Substitutions in a minibinder against a glycerol acyltransferase

The target is a glycerol acyltransferase from Oceanospirillales.

Target sequence: MHSTIFDSPFLKPALRRLCRKFLQAKGWQLDFSAIEGVDKGVLIGAPHTSNWDLPYALMLGFSQDMPIYWMGKVQIFKFPFRSLMMWLGGIPIDRSKSLNVVTQAASQFNNAEQLYLVIAPEGTRSQVDEWKTGFYHIAHQANVPILPAYIDWKTRQAGIYRSFSTTGNAEKDIAEIKSLYGDLLLRHKGNKY

Starting minibinder: SERERILRFLERHKRIIFAFLEELLREARSERRRERIRRIRERKSRLFERAIEIVRRARDLGEAREFAFEAVFLIYMILYVEYMDLEDD

Here is the predicted structure of the unmutated complex.
């Protein structure tokens, strides 16, 4: 597991202070009590309505002392950008060369004491009615919980609903996870970003 | 000096970002995309100019160092959003 900005003893406290002040000044109300005692998990962010979702995930991660990792296309890890993206928690994934993206992602949890892997379950097309299932299989294979995170831009509320342990029945489990979001998914699905 | 070290930190990250933007310009296939990338470059240039001026005028160098890290972090977050918006279109 590579070192990130979350591992810096100087920058981590400074960014925690900055991010807490920024979120408070913007009127955000946070509820991350569901991560108590949960050191590893697949953090899903829904609904995905803005490219600001990842920067806010990082800011929330600093504010809550949660080291955030995310998967990105190999092209954003090109020179000269590679070291920066990895330092920000990026994990390069080459889907054209890997037949086992789920296994590759799940293995990231084996060598970490604390790791939250951020995945957007919605596709790049907001018109798609189904969530992709990769996040579920990653969590199940790694034997870590799913952490359904929400960002409600209208009410300025963000947090994690609860820790969700996979049962092996993906269809049932995903439907239950979707039900936690309730009307939040409906309000944002009709408004294209 | 410590001020010079902080200024070199800002300059280093400015160079990294501008190298990335120059690569995007070289790969761009339309004038519309090139114009959008030039606008991103202009905004980043103004942000670094402002950050550099603040560090030059700072009296507390400990505060200046913390400010420089915070500014670079925020500039990269803005750049990430700008890049992803560019790729979505």
């Amino acid at each position: 597991m590579h070192s990130t900005i979350f591992d810096s003893p100087f920058l981590k406290p400074a960014l925690r202070r900055l991010c807490r002040k920024f979120l408070q000044a913007k009127g955000w109300q946070l509820d991350f009590s569901a991560i108590e005692g949960v050191d590893k998990g697949v953090l899903i962010g829904a609904p995905h309505t803005s490219n600001w979702d990842l920067p806010y995930a990082l800011m929330l991660g600093f504010s809550q002392d949660m080291p955030i990792y995310w998967m990105g296309k190999v092209q954003i890890f090109k020179f000269p950008f590679r070291s920066l993206m990895m330092w920000l928690g990026g994990i390069p994934i080459d889907r054209s060369k890997s037949l086992n993206v789920v296994t590759q992602a799940a293995s990231q949890f084996n060598n970490a004491e604390q790791l939250y892997l951020v995945i957007a379950p919605e596709g790049t097309r907001s018109q798609v009615d189904e969530w992709k299932t990769g996040f579920y299989h990653i969590a199940h294979q790694a034997n870590v919980p799913i952490l359904p995170a929400y960002i409600d831009w209208k009410t300025r509320q963000a947090g994690i609903y609860r820790s969700f342990s996979t049962t092996g029945n993906a269809e049932k489990d995903i439907a239950e996870i979707k039900s936690l979001y309730g009307d939040l998914l409906l309000r944002h699905k009709g408004n294209k970003y | 000096s410590e001020r010079e070290r902080i200024l070199r930190f800002l300059e280093r990250h400015k160079r990294i970002i501008f190298a990335f933007l120059e690569e995007l310009l070289r790969e761009a296939r339309s004038e519309r995309r090139r114009e959008r990338i030039r606008r991103i470059r202009e905004r980043k240039s103004r942000l670094f100019e402002r950050a550099i001026e603040i560090v030059r005028r700072a009296r507390d160098l400990g505060e200046a160092r913390e400010f420089a890290f915070e500014a670079v972090f925020l500039i990269y977050m803005i750049l990430y959003v700008e890049y992803m918006d560019l790729e979505d279109d």

Every gain, loss and neutral effect described here is computed rather than measured, as are the structures.

The first mutant, D85L, replaces an aspartate on the binder's third helix that hydrogen-bonds to target Asn51. It is predicted to be strongly deleterious, and the starting design is kept. The binder can no longer be placed reliably on the target. Leucine's side chain cannot form a hydrogen bond, so the likely cause is the loss of a polar anchor.

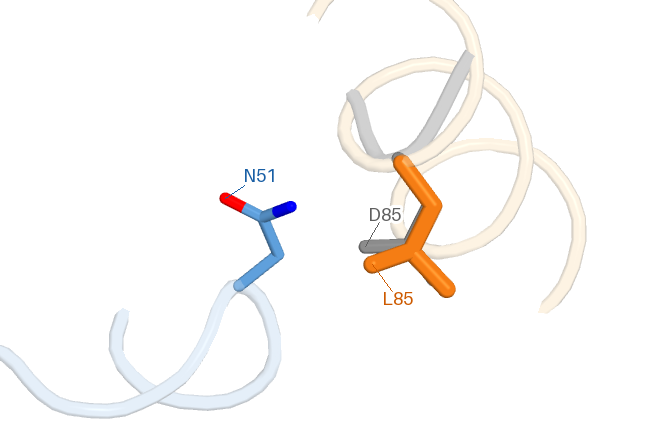
D85L beside target Asn51, with the mutant laid onto the earlier pose and the old side chain in gray, the new one in orange and the target residue in blue. Each close-up shows one of several predicted models, with close polar atoms joined by dashes; the description keeps to bonds found in a majority of the models.

E66D shortens binder Glu66, which lies against target Ala14 and forms a salt bridge with target Arg17. The substitution is predicted to be neutral and is not retained. Asp66 keeps the salt bridge but no longer reaches Ala14, and binder Phe69 loses touch with target Phe10. Those lost contacts appear to matter little.

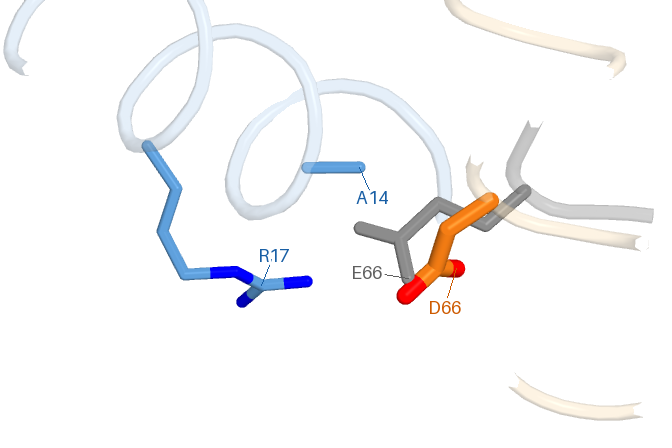
E66D with target Ala14 and Arg17.

Next, I75L is paired with D85N. Binder Ile75 has no consistent partner on the target, while Asp85 makes the hydrogen bond to target Asn51. This mutant scores below the starting design. Its placement is too uncertain for contacts to be read, and although both substitutions are conservative, either could be responsible.

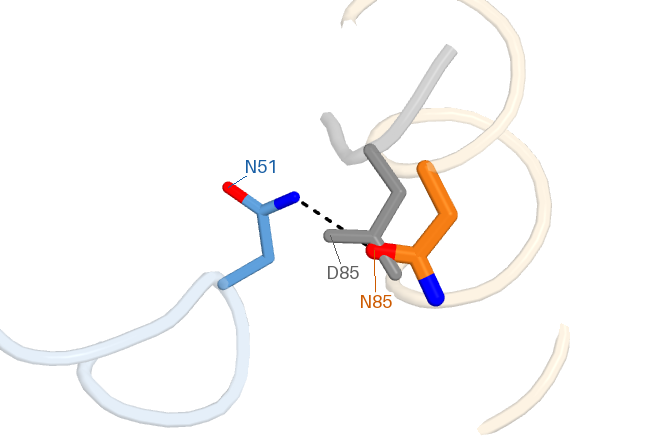
D85N next to target Asn51.

F20N and M77V alter separate helices. Binder Phe20, on the first, rests on target Pro80 and Phe81, while binder Met77, on the third, reaches target Pro55, Leu58 and Leu88. The pair scores about level with the starting design, which stays. Asn20 keeps the phenylalanine's partners, whereas Val77 retains only Pro55. New contacts may compensate: binder Glu23, Leu24 and Tyr76 now meet target Phe79, Phe81 and Trp87, respectively.

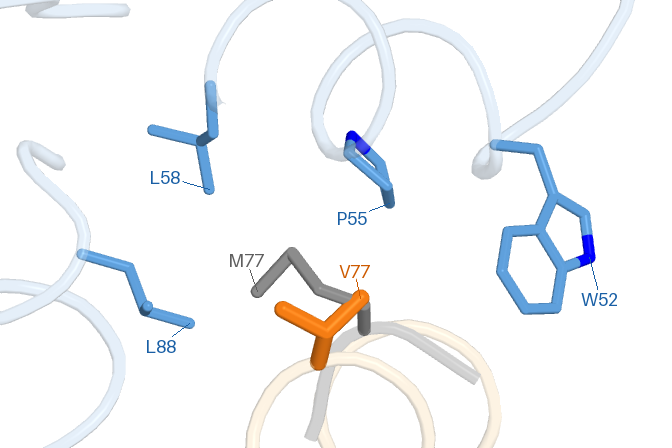
M77V among target Trp52, Pro55, Leu58 and Leu88.

Y76R puts arginine in place of binder Tyr76, a third-helix residue lying against target Leu84. By the score, the mutant is far inferior to the starting design. No dependable binding mode emerges. This part of the target is hydrophobic, and burying a charge against it is probably costly.

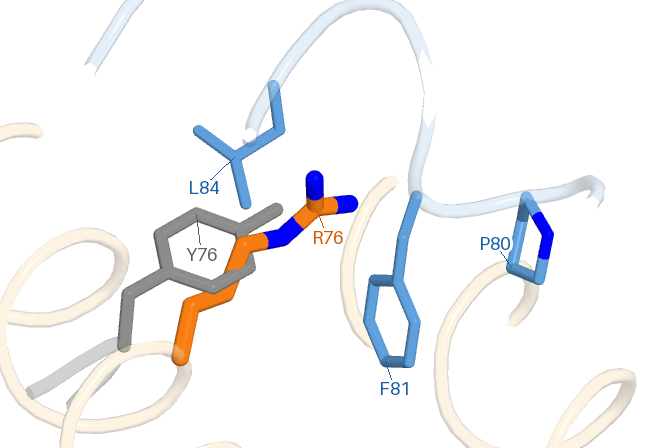
Y76R with target Pro80, Phe81 and Leu84.

In the mutant combining E66F and Y80M, the binder gives up the glutamate that meets target Ala14 and Arg17 and the tyrosine that covers target Leu54 and Pro55. The combination is predicted to be deleterious, so the starting design again stands. The model does not settle on a clear arrangement. Loss of the salt bridge, loss of the tyrosine ring or both could account for this.

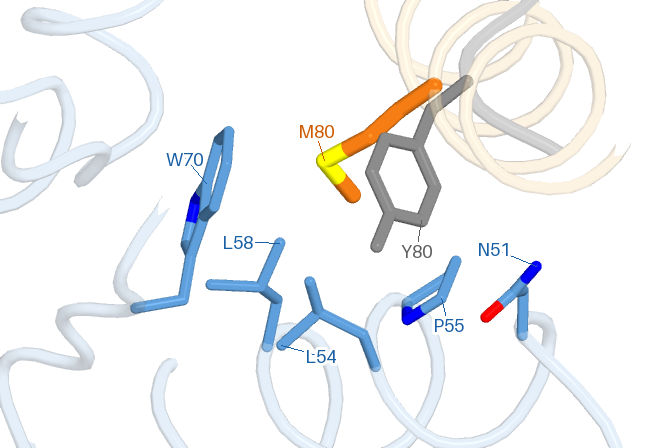
Y80M with target Asn51, Leu54, Pro55, Leu58 and Trp70.

Y76L and I78W both fall on the third helix, where binder Tyr76 touches target Leu84 and binder Ile78 only grazes target Trp52. The mutant scores above the starting design and becomes the best design so far, carrying both substitutions forward. Leu76 nestles among target Phe81, Leu84 and Leu88, while Trp78 still only brushes Trp52. Binder Ile16 also gains target Leu84, and binder Tyr80 gains target Ile76. The contacts suggest that leucine fits this hydrophobic patch better, though this mutant alone cannot divide the credit.

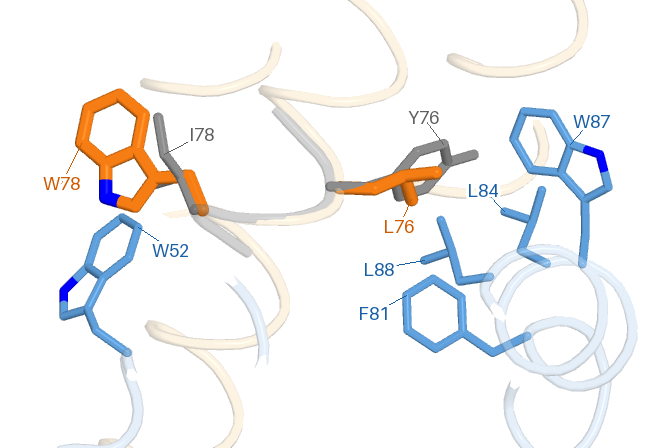
Y76L and I78W with target Trp52, Phe81, Leu84, Trp87 and Leu88.

On this new background, L79I and D85P replace binder Leu79, which contacts target Phe81, and binder Asp85, the partner of target Asn51. The result scores far below the best design so far and is set aside. Its position on the target is unresolved. Proline removes the hydrogen-bonding side chain and tends to break helices, making it the likelier cause, but the β-branched isoleucine may contribute.

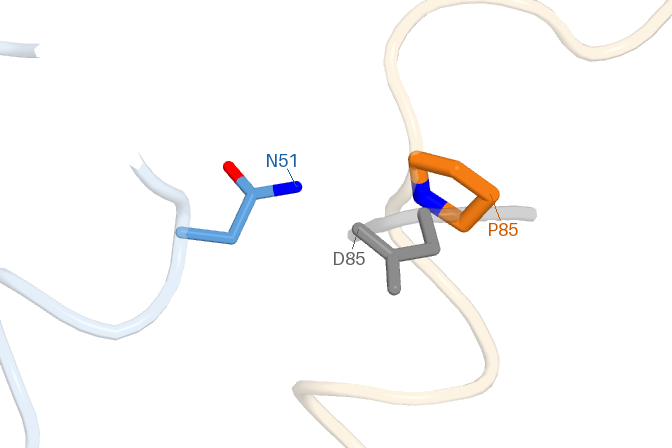
D85P near target Asn51, with the mutant laid onto the earlier pose.

F20S comes with M84Y. At this stage binder Phe20 touches target Phe81, and binder Met84, late in the third helix, touches target Asn51. Together the substitutions are predicted to be strongly deleterious. The binder shifts, bringing Ser20 against target Pro80 and Phe81, and Tyr84 against target Asn51 and Ile76. Binder Glu23 and Leu24 move onto the target loop around Pro80, while binder Ile16, Arg65 and Glu66 leave target Leu84, Phe10 and Ala14, respectively. This trade of contacts does not readily explain so large a drop.

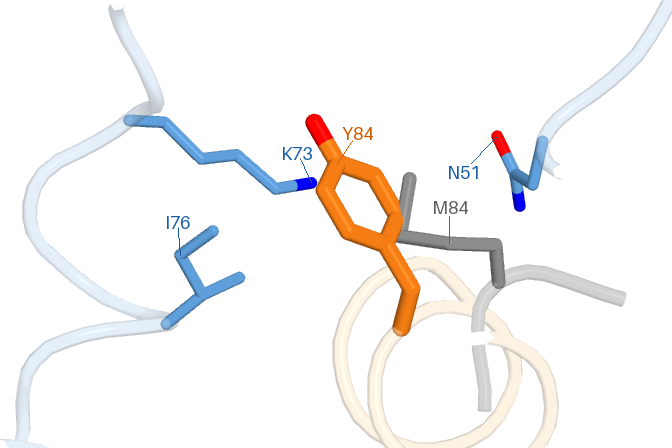
M84Y with target Asn51, Lys73 and Ile76.

L76Y restores the original tyrosine while keeping binder Trp78, removing the leucine that sits among target Phe81, Leu84 and Leu88. The reversion is inferior by the score, so Leu76 stays. Of those partners, tyrosine reaches only Leu84. Binder Phe73 also loses target Leu88, although binder Phe69 gains target Leu15 and Trp87. This isolates a predicted benefit for leucine, probably because it fits the patch more closely than a long, flat ring.

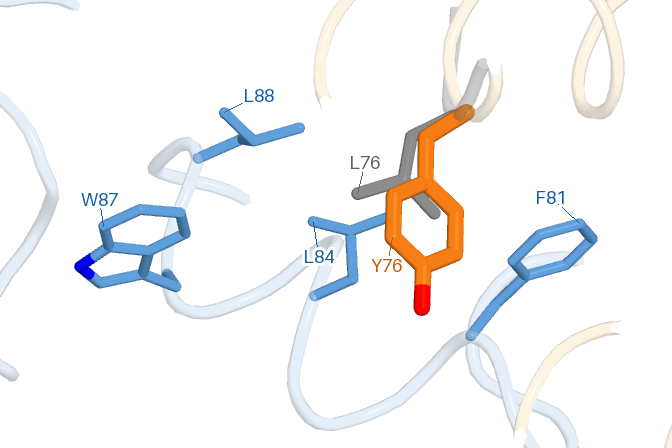
L76Y with target Phe81, Leu84, Trp87 and Leu88.

E70L and Y80L place leucines at binder Glu70, which lies against target Leu18, and binder Tyr80, which spans target Leu54, Pro55 and Ile76. This mutant scores below the best design so far. Leu70 still meets Leu18, while Leu80 keeps Leu54 but trades Pro55 and Ile76 for target Met85 and Leu88. Binder Leu74 and Leu79 lose target Leu18 and Phe81, respectively. Taken with the mutant containing Y80M, this hints that position 80 prefers an aromatic ring, but neither changes it alone.

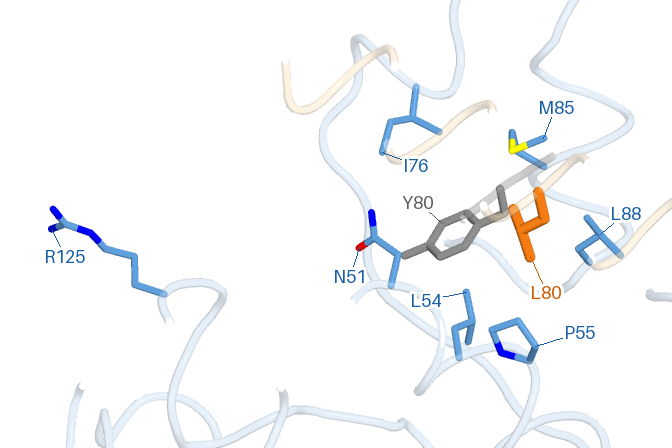
Y80L with target residues including Leu54, Pro55, Ile76, Met85 and Leu88.

M77L and D88S change the binder methionine that touches target Pro55, Leu58 and Leu88, and another binder aspartate that hydrogen-bonds to target Asn51. The predicted effect is neutral, and neither is kept. Leu77 holds only Pro55, Ser88 makes just a glancing contact with target Arg125, and binder Leu76 gains target Trp87. The hydrogen bond from Asp88 thus seems more dispensable than the one from Asp85, and position 77 again accepts a shorter aliphatic side chain.

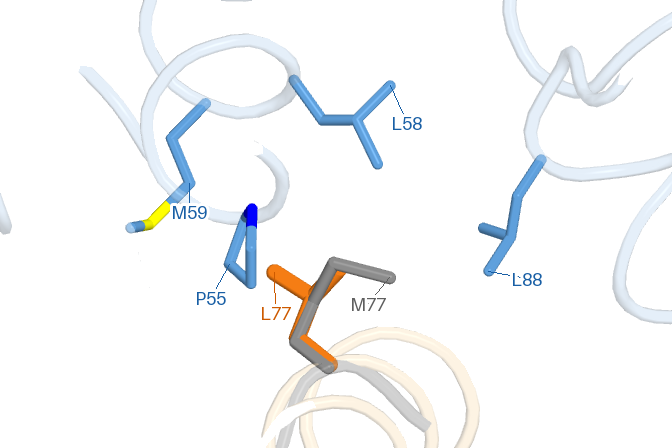
M77L with target Pro55, Leu58, Met59 and Leu88.

F20L exchanges the first-helix phenylalanine resting on target Phe81 for leucine. It is predicted to be beneficial and joins the best design so far. Leu20 touches both target Pro80 and Phe81, and the binder shifts so that its Glu23 meets target Phe79 and Pro80 and its Leu24 meets Phe81. Binder Ile16, Arg65 and Glu66 release target Leu84, Phe10 and Ala14. A smaller side chain may let the first helix settle nearer the Pro80 loop. The mutant containing F20S made a similar trade and fared badly, so the shift alone is not enough, and leucine's hydrophobic surface may also matter.

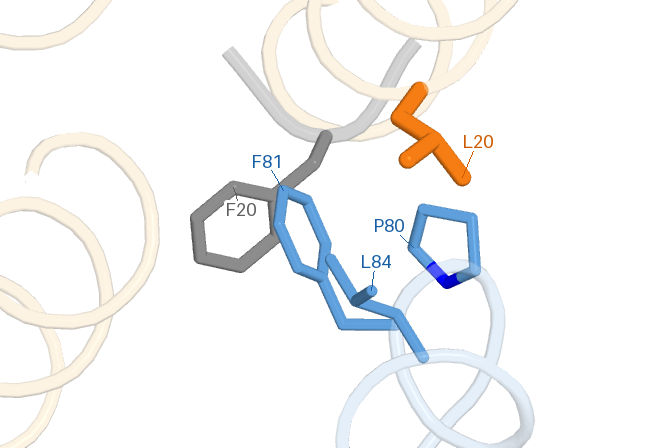
F20L with target Pro80, Phe81 and Leu84.

Y83F and M84V alter neighbors on the third helix. Binder Tyr83 hydrogen-bonds to the backbone of target Ile76 and lies against that residue, Phe81 and Met85, while binder Met84 touches target Asn51 and Ile76. The mutant is far inferior to the best design so far by the score. It has no well-defined position on the target. Phenylalanine lacks the hydroxyl for the backbone bond, and valine is shorter and less suited to a helix than methionine, so either may be to blame.

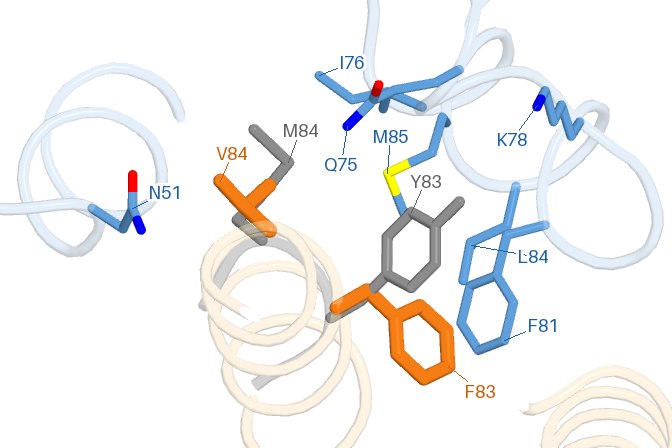
Y83F and M84V laid onto the earlier pose, with target residues including Asn51, Ile76, Phe81 and Met85.

F69Y and Y83W enlarge a pair of aromatic residues. Binder Phe69 contacts target Leu11, Ala14, Leu15 and Leu18, and binder Tyr83 makes the backbone bond and contacts just described. The pair is predicted to be deleterious and is dropped. Tyr69 now lies on target Phe10, Leu11 and Ala14. Trp83 keeps the tyrosine's hydrophobic partners but loses its hydrogen bond. Among other rearrangements, binder Glu66 regains its salt bridge with target Arg17, and binder Trp78 loses target Trp52. The missing backbone bond is a plausible cause, though the added hydroxyl at position 69 cannot be excluded.

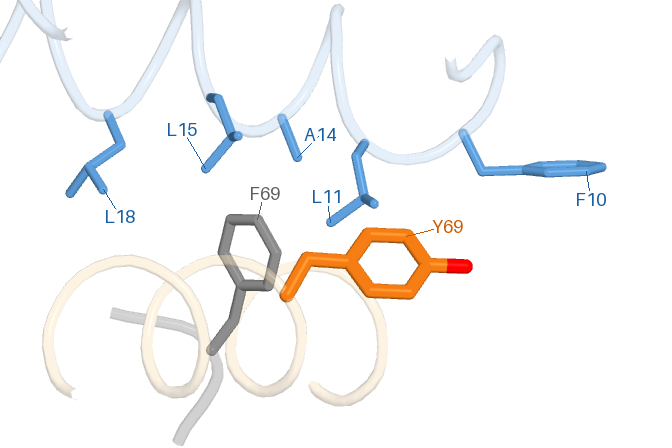
F69Y with target Phe10, Leu11, Ala14, Leu15 and Leu18.

L20F and E70R replace binder Leu20, which sits on target Pro80 and Phe81, and binder Glu70, which touches target Leu18. The mutant scores far below the best design so far. Phe20 keeps only Phe81, and Arg70 still meets Leu18. The binder shifts, with its Glu23 and Leu24 losing target Phe79 and Phe81 as its third helix gains target Phe10, Arg17 and Phe62. Undoing F20L presumably explains part of the loss, and the charge reversal may add to it.

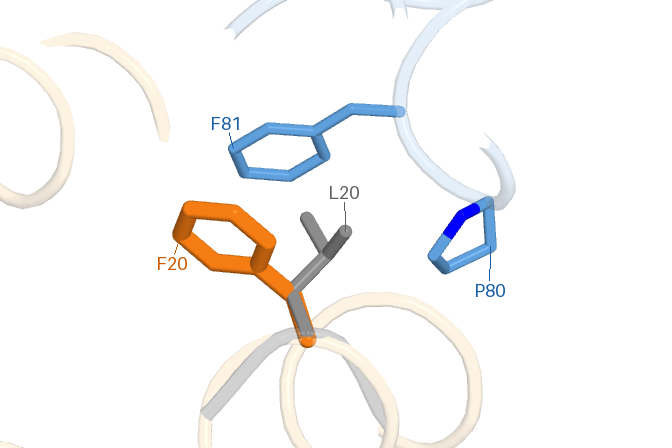
L20F with target Pro80 and Phe81, with the old binder laid onto the new pose.

D85N now appears alone, converting the binder aspartate bonded to target Asn51 into an amide. It is predicted to be neutral, and Asp85 stays. Asn85 preserves the hydrogen bond. Elsewhere, binder Phe9 gains target Phe10 and Leu11, while binder Phe69 loses target Leu15 and Leu18. The position seems to need hydrogen bonding more than charge, so the earlier loss with I75L and D85N may reflect I75L or the different background.

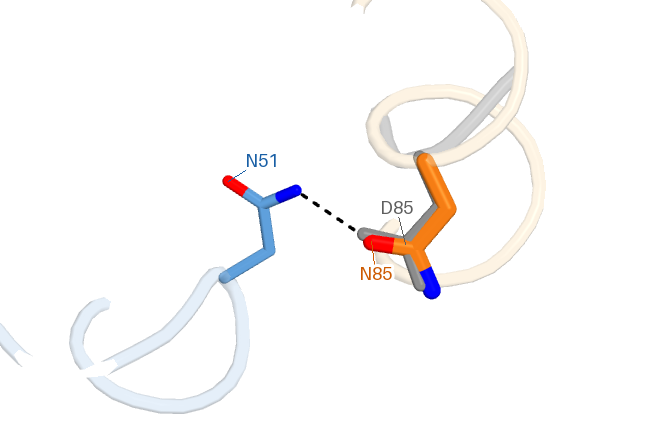
D85N beside target Asn51.

L47R places arginine on the binder's second helix, where Leu47 makes no persistent contact with the target. The mutant is superior by the score, and the substitution is kept. Arg47 has no lasting target contact either. However, binder Arg5, Ile6 and Phe9 now gather on target Phe10, while binder Glu23 loses target Phe79 and binder Phe69 loses target Leu15 and Leu18. The effect is presumably indirect, perhaps through the way the helices sit together, and the contacts do not establish a mechanism.

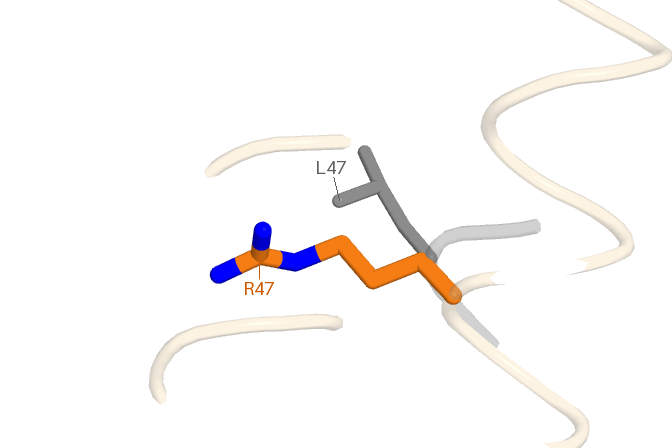
L47R, with the old binder laid onto the new pose and no target residue near enough to draw.

The best design overall carries F20L, L47R, Y76L and I78W. It scores far above the starting design, and its interface is predicted with confidence.

Final sequence: SERERILRFLERHKRIIFALLEELLREARSERRRERIRRIRERKSRRFERAIEIVRRARDLGEAREFAFEAVFLILMWLYVEYMDLEDD

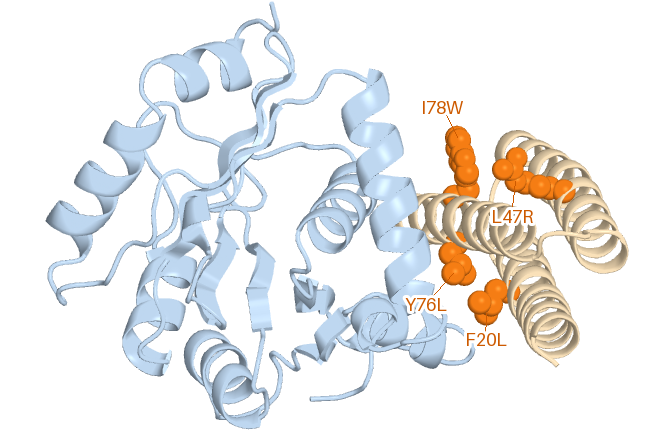
The final complex, with the target in pale blue, the binder in pale orange and the side chains that differ from the start as orange spheres.

The predictions favor a binder that lays a largely hydrophobic third helix across this target. In the final model, binder Phe69 and Phe73 cover the region around target Phe10, Leu11, Leu15 and Phe62, while binder Met77, Tyr80 and Val81 meet the target helix running from Asn51 to Leu58. Leucine is favored over the original aromatic residues at binder positions 20 and 76, both near target Leu84. Position 77 appears to tolerate other aliphatic side chains, whereas position 80 is probably best left as tyrosine. Binder Arg47 is favored for unclear reasons, and Trp78 has no demonstrated benefit of its own.

At the end of the third helix, the predictions favor specific polar contacts: aspartate or asparagine at binder position 85 to bond with target Asn51 and, on the evidence of paired substitutions only, tyrosine at position 83 to reach the target backbone at Ile76. Salt bridges from binder Glu27 and Glu87 to target Lys78, and from binder Glu66 to target Arg17, border the modelled interface, though their worth is not isolated. The substitutions to avoid are arginine at binder position 76, a side chain that cannot hydrogen-bond at position 85, and probably any that removes the Tyr83 hydroxyl or puts proline into this helix.